# Editing an antibody Fv against a Cellvibrio MSP domain-containing protein

Target, an MSP domain-containing protein from Cellvibrio: MEGTNTAVVGIALDKTGMPKETVREVVLFPGQRVVFAGPDEFVIVFKNKKTPSRKIENPSVNGVVVINVPVGIIEQPAFTEEFRKNNALRFEYAIRANGKELDPPMIIKRN

Starting Fv, with heavy (H:) and light (L:) chains each numbered sequentially: VH: QVQLQQPGAELVRPGASVKLSCKASGYIFDDYFMNWFKQRPDQGLEWIGRIYPEIGIAHYNQKFKDKAILTVDRSSSTAYMQLSSLTSEDSAVYYCTRSDYSIEFEYALLYWGQGTSVTVSS VL: DVVMTQTPLSLPVSLGDQASISCRSSQTLLQNGGVIKLHWYLQKPGQSPKLLIYKVSNRLSGVPDRFSGSGSGTDFTLKISRVEAEDLGVYFCSQTLKRPYTFGGGTKLEIK

The two are predicted to dock like this:
Amino acid sequence: MEGTNTAVVGIALDKTGMPKETVREVVLFPGQRVVFAGPDEFVIVFKNKKTPSRKIENPSVNGVVVINVPVGIIEQPAFTEEFRKNNALRFEYAIRANGKELDPPMIIKRN
Amino acid sequence: QVQLQQPGAELVRPGASVKLSCKASGYIFDDYFMNWFKQRPDQGLEWIGRIYPEIGIAHYNQKFKDKAILTVDRSSSTAYMQLSSLTSEDSAVYYCTRSDYSIEFEYALLYWGQGTSVTVSS
Amino acid sequence: DVVMTQTPLSLPVSLGDQASISCRSSQTLLQNGGVIKLHWYLQKPGQSPKLLIYKVSNRLSGVPDRFSGSGSGTDFTLKISRVEAEDLGVYFCSQTLKRPYTFGGGTKLEIK
């Protein structure tokens, strides 16, 4: 993405209270950040103890969660084999609001 | 092993300010909201506000917006609440408490400090 | 603000009695089909409040099974099947659905 280091993902609740995203998956490059913007309170939860950043659970503050993807993520020992094999890293996460979850993937690729 | 340490008592004069401390240990201080509550003998618990230490953003109960200021010192894992323009109505026990935003607890208040008793007297 | 109203204010019991404490919210706590963020605390004399039951009916680890919570919408109940001396104190319900987070006025469980 020329001229931008930030991806923005909108989160809304449907009539049953189920969280929905504006995209089916989030695709990022090392060094980018993603901003989730949604209802006042929601949580981004990475699954299987596998996270692109420091935290497994990331609560919103003022309706926003920011996830920073480390510049060196594809060189981290935990991820080098997956990246070698797939030319990408896959992080399963959930958007939790009102006790309900939507589970889209987050994909990290070489730009 | 989560502990929230508060001083037991503060004696202050009307019109003064006081800064109450809450020293946290046993967890990553930056990662959890710290809440503050007021409890008077003739009233229940009143939520004053909360602060998220990682980014220093506080949310306030409108009732306390002009009375309380919440801050943190991340290097010492200490949350602070400054109360200003003290009157007898500010005499109360003040608790810090850590909420847990996991799906299990949904912001329930699992860990409490022992409380600081503030007495405002002339 | 969501107002939480508890009844009774004082509940005298004999040891071994069943006790029932009511909590009513001024607004439904069941919004958009979500989780009900209603919690119960016990404050013993000279102590800070302690969480007993979260999300209506879930007992915190270590809380005896004689404690049970129920309810939905605006009406919630805490029951103690057989009161023991260690159960005496002030019980609070609270909600964490909306800020400001609010507590009921408390119910003092005491010996007759």

All structures and outcomes here were predicted by computation, not measured.

## Step 1: L:Y101H

Within the binder, L:Y101H decreased predicted affinity relative to the parent, the best design so far. The CDR-L3 tyrosine had hydrogen-bonded to target E41, whereas the shorter histidine made no lasting contact. The backbone hydrogen bond between L:V35 and target N98 also disappeared. The starting design remained the parent.

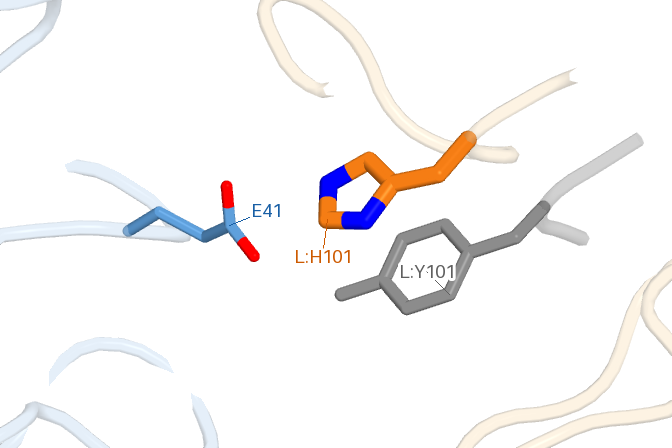
L:Y101H is shown beside target E41, with the old side chain gray, the new one orange and the target blue. These views use one predicted model apiece and draw its polar contacts as dashes; only those that persist from model to model count as bonds in the text.

## Step 2: H:I28T and H:Y107W

In silico, H:I28T with H:Y107W left affinity about the same. Either residue at H:28, in CDR-H1, only grazed target R54. In CDR-H3, H:Y107 had brushed target E41 and P59; the larger tryptophan packed against E41, but H:F33 lost its packing on P59. The gain and loss may have offset each other, and neither edit was kept.

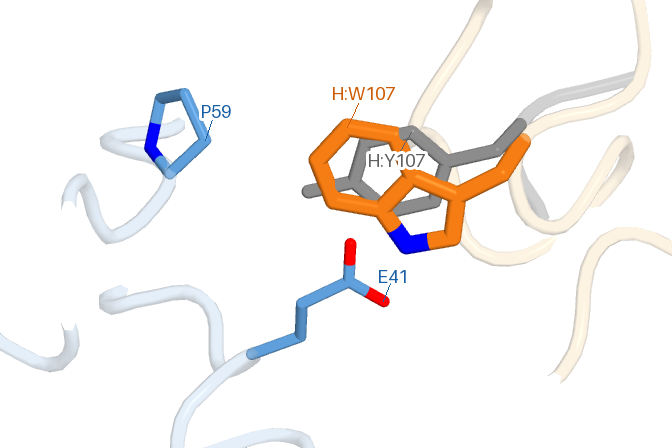
H:Y107W is shown with target E41 and P59.

## Step 3: H:Y107R

Introduced into the binder, H:Y107R roughly conserved predicted affinity. Arginine turned a glancing contact with target E41 into packing and a salt bridge, and H:I103 gained packing on target G99. However, H:D100 came close to the like-charged target E57, while H:Y101 lost its packing on E57 and its backbone hydrogen bond to target R96. These costs plausibly cancelled the new charge pair, and the parent stayed.

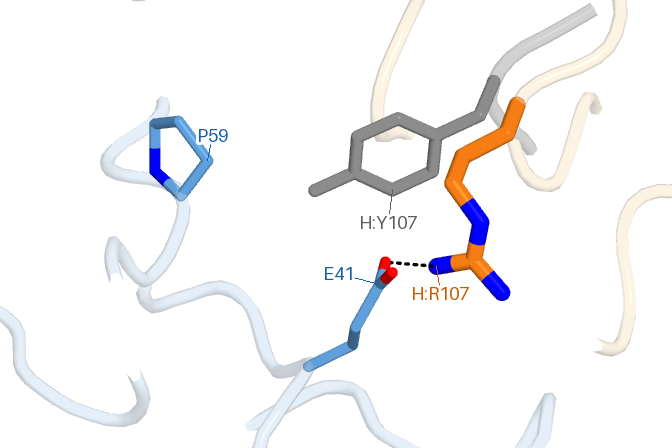
H:Y107R is shown with target E41 and P59.

## Step 4: H:F33L and H:Y101L

Together, H:F33L and H:Y101L sharply decreased predicted affinity and were discarded. H:F33, in CDR-H1, had rested on target P59 and V61. H:Y101, in CDR-H3, had packed on target E57 and P59 and made the backbone hydrogen bond to R96. Leucine lacks the flat aromatic face that suits a proline ring, a possible cause, but the variant could not be placed reliably and neither edit was tested alone.

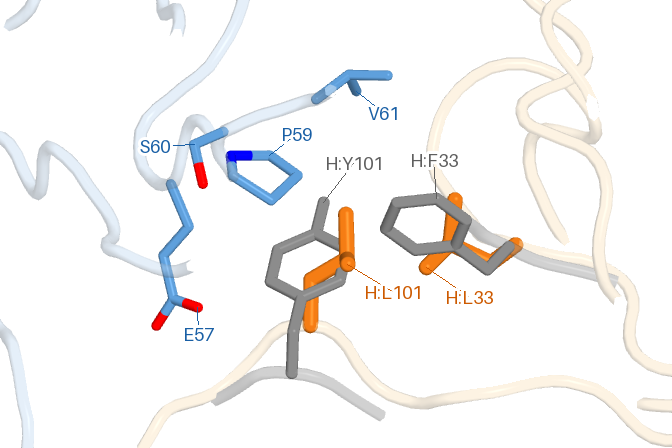
H:F33L and H:Y101L are overlaid on the parent's pose near target E57, P59, S60 and V61.

## Step 5: L:Y101K

In silico, L:Y101K made little difference to affinity and was not kept. Despite its positive charge, lysine formed no steady contact to replace the tyrosine's hydrogen bond with target E41. The bond between L:V35 and target N98 was lost too. Histidine had suffered the same losses and fared worse, so these contacts do not explain the difference.

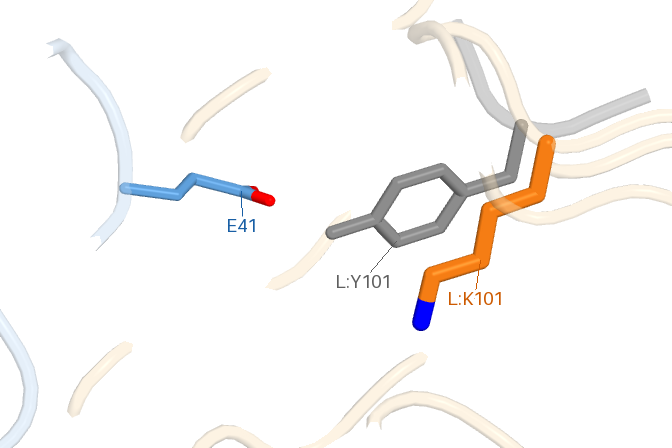
L:Y101K is shown with target E41.

## Step 6: H:Y52M and L:G33S

Introducing H:Y52M and L:G33S severely compromised predicted affinity, and both were dropped. H:Y52, in CDR-H2, had hydrogen-bonded to target K55 and packed on P59 and V61; methionine offers neither its hydroxyl nor its ring. L:G33, in CDR-L1, had made a backbone hydrogen bond to target K100, perhaps using a conformation less accessible to serine. No dependable pose emerged, and either edit could have been responsible.

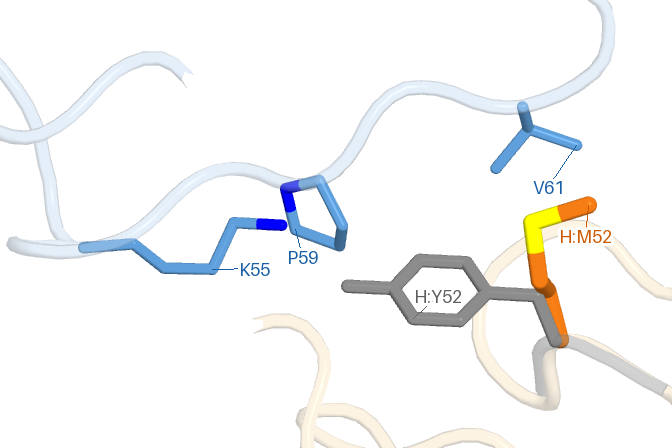
H:Y52M is overlaid on the parent's pose near target K55, P59 and V61.

## Step 7: H:I55F

Within the binder, H:I55F decreased predicted affinity and was set aside. The CDR-H2 isoleucine had packed against target V61. Phenylalanine is also hydrophobic, but its larger, rigid ring may have fitted poorly there. This remained a guess, because the variant's placement was uncertain.

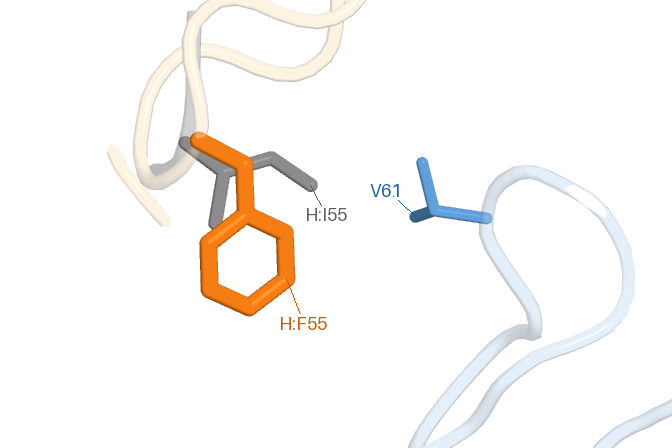
H:I55F is shown with target V61.

## Step 8: H:R50I and H:Y52W

In silico, H:R50I with H:Y52W lowered affinity greatly, so the parent stayed. In CDR-H2, isoleucine removed the charge behind H:R50's salt bridge with target E41. Tryptophan kept a ring where H:Y52 had covered target P59 and V61, but added bulk and lacked the hydroxyl available to K55. The modelling gave no convincing complex, and this pair could not separate the effects.

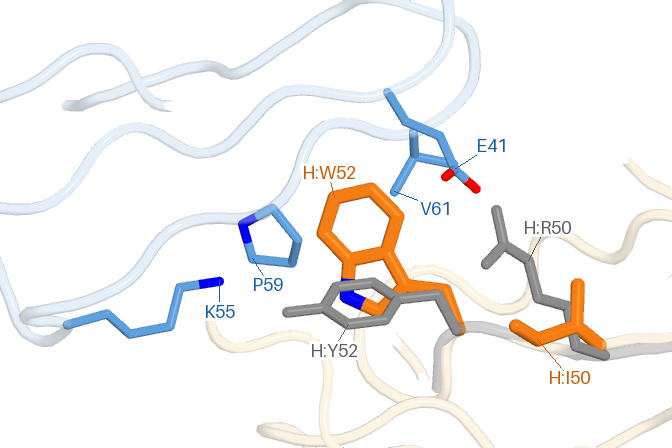
H:R50I and H:Y52W are overlaid on the parent's pose near target E41, K55, P59 and V61.

## Step 9: L:N32G

Introduced into CDR-L1, L:N32G left predicted affinity essentially conserved and was not adopted. The asparagine had shared a backbone-to-backbone hydrogen bond with target G17, whereas glycine only skimmed target T16, N98 and K100. Apparently neither that bond nor the asparagine side chain was essential.

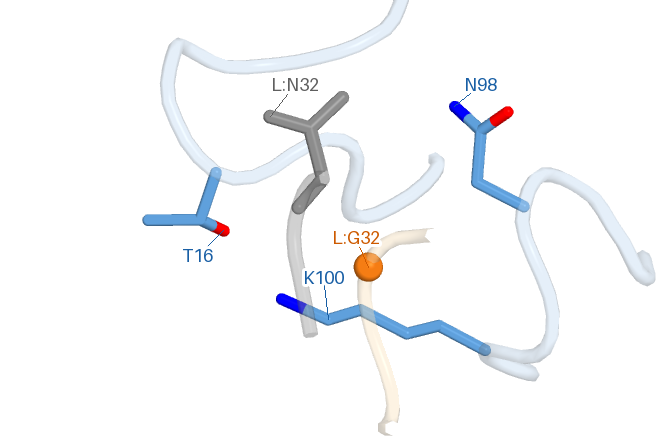
L:N32G is shown near target T16, N98 and K100, with the parent overlaid on the new pose.

## Step 10: H:I103G

Within the binder, H:I103G caused a large drop in predicted affinity and was rejected. This CDR-H3 isoleucine had packed on target R96, whose long side chain offers nonpolar surface as well as charge. Glycine removed the means to cover it and may also have loosened the loop. No trustworthy pose was found to distinguish these explanations.

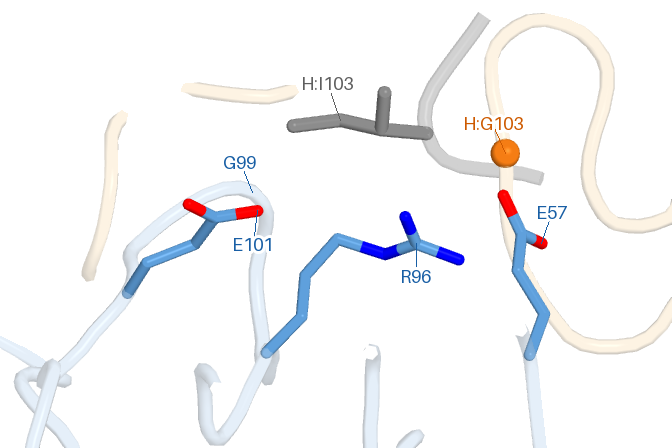
H:I103G is overlaid on the parent's pose near target E57, R96, G99 and E101.

## Step 11: H:F33I and H:I103D

In silico, H:F33I with H:I103D lowered affinity steeply, and neither was retained. The first removed the ring lying on target P59 and V61, and the second replaced the hydrophobic contact on target R96 with a short acid. Aspartate could in principle pair with R96, but target E101 was also nearby and might have repelled it. The binding arrangement was unresolved, as was each edit's share of the loss.

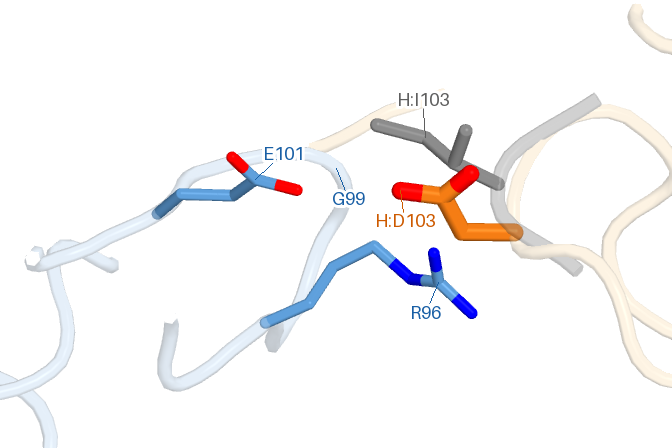
H:I103D is overlaid on the parent's pose near target R96, G99 and E101.

## Step 12: H:I103G and L:N32L

Introducing H:I103G with L:N32L badly compromised predicted affinity and left no reliable pose, so the parent was unchanged. The side chain that had packed on target R96 was gone again, and leucine replaced the asparagine whose backbone had bonded to target G17. H:I103G alone had already produced a large loss, so little could be learned about the leucine.

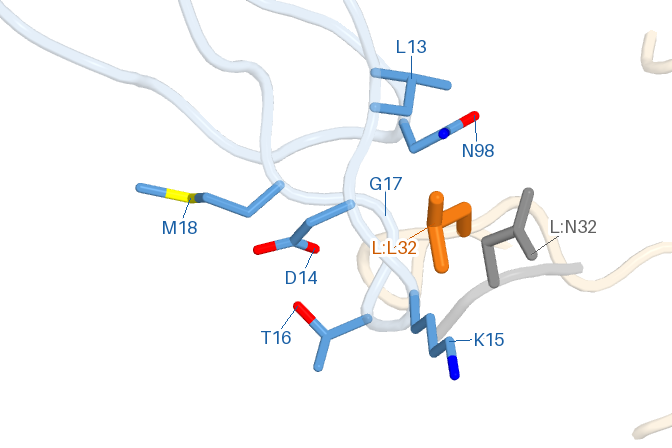
L:N32L is overlaid on the parent's pose near target residues L13 to M18 and N98.

## Step 13: H:I55N and H:Y107W

Together, H:I55N and H:Y107W increased predicted affinity, and this variant became the parent. The small, polar asparagine only grazed target V61, where isoleucine had packed. The tryptophan, however, spread across target E41, V43 and P59, much more fully than tyrosine had.

Elsewhere, H:Y32 gained a hydrogen bond to target E57, and H:I103 added packing on target G99 and K100. H:F33 lost its packing on P59, H:Y101 its packing on E57, and L:V35 its backbone bond to target N98. Broader CDR-H3 packing may have outweighed these losses. Still, H:Y107W had brought no gain alongside H:I28T, so the credit belonged to the pair.

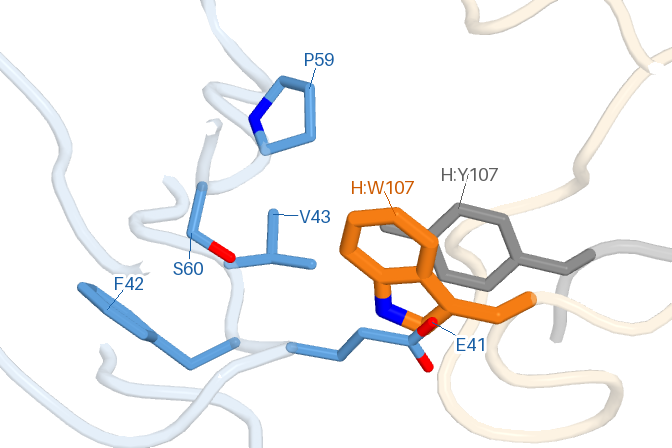
H:Y107W is shown with target E41, F42, V43, P59 and S60.

## Step 14: H:R50I

In silico, H:R50I lowered affinity far below the new parent's and was discarded. Isoleucine could not replace the arginine's salt bridge to target E41, and the variant had no well-defined pose. Because the edit came alone this time, it pointed to that charge pair as a likely anchor.

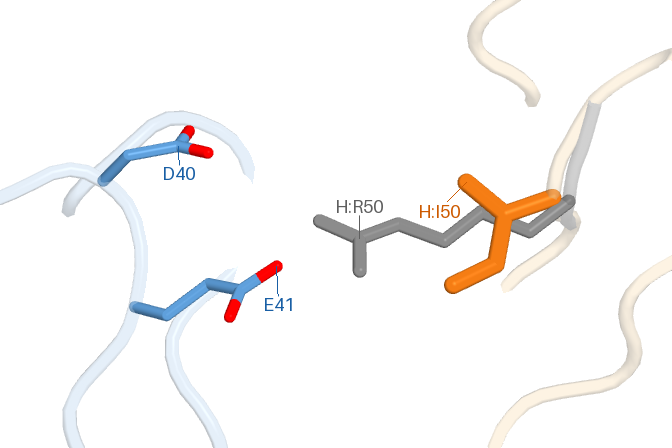
H:R50I is overlaid on the parent's pose near target D40 and E41.

## Step 15: L:T96H

Introduced into CDR-L3, L:T96H improved predicted affinity and was carried forward. Threonine had just brushed target E41, and histidine made no persistent target contact. The new packing was elsewhere, between H:E106 and target G99. Histidine may have helped position CDR-H3, though the contacts did not establish a mechanism.

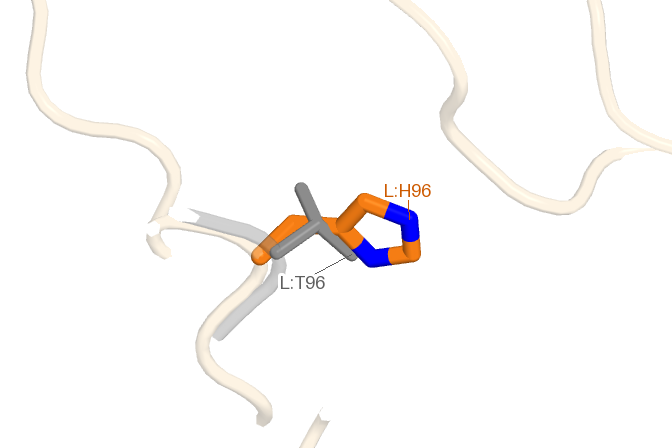
L:T96H is shown, with no target residue close enough to be drawn.

## The final design

The best design carried H:I55N, H:Y107W and L:T96H. It was predicted to bind far better than the start, with moderate confidence in the modelled interface.

Its sequence: VH: QVQLQQPGAELVRPGASVKLSCKASGYIFDDYFMNWFKQRPDQGLEWIGRIYPENGIAHYNQKFKDKAILTVDRSSSTAYMQLSSLTSEDSAVYYCTRSDYSIEFEWALLYWGQGTSVTVSS VL: DVVMTQTPLSLPVSLGDQASISCRSSQTLLQNGGVIKLHWYLQKPGQSPKLLIYKVSNRLSGVPDRFSGSGSGTDFTLKISRVEAEDLGVYFCSQHLKRPYTFGGGTKLEIK

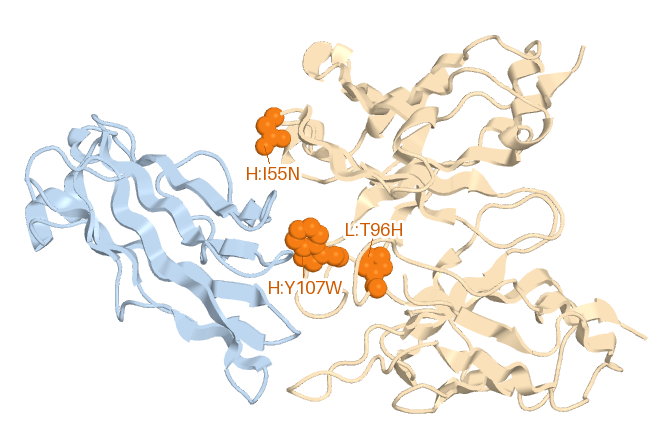
The final complex is shown with the target pale blue, the binder pale orange and the edited side chains as orange spheres.

## What this target wants from a binder

The predictions favored a positive charge at H:50 facing target E41, and a hydrophobic side chain at H:103 lying along target R96, G99, K100 and E101. Single edits stripping away either feature were very costly.

They also favored aromatics around target V43, P59 and V61: H:F33, H:Y52, H:Y101 and H:W107. That evidence was less direct, since it came from paired edits. Tyrosine at L:101 hydrogen-bonded to target E41, although lysine was tolerated. The final model also paired H:D31 with target R54, H:E54 with target R54 and K55, and L:R99 with target D40, all complementary charges left untested.

The best combination included asparagine at H:55 and histidine at L:96, neither making much direct contact. The predictions argued against isoleucine at H:50, glycine at H:103, phenylalanine at H:55 and histidine at L:101, and suggested caution about replacing the rings at H:33, H:52 and H:101.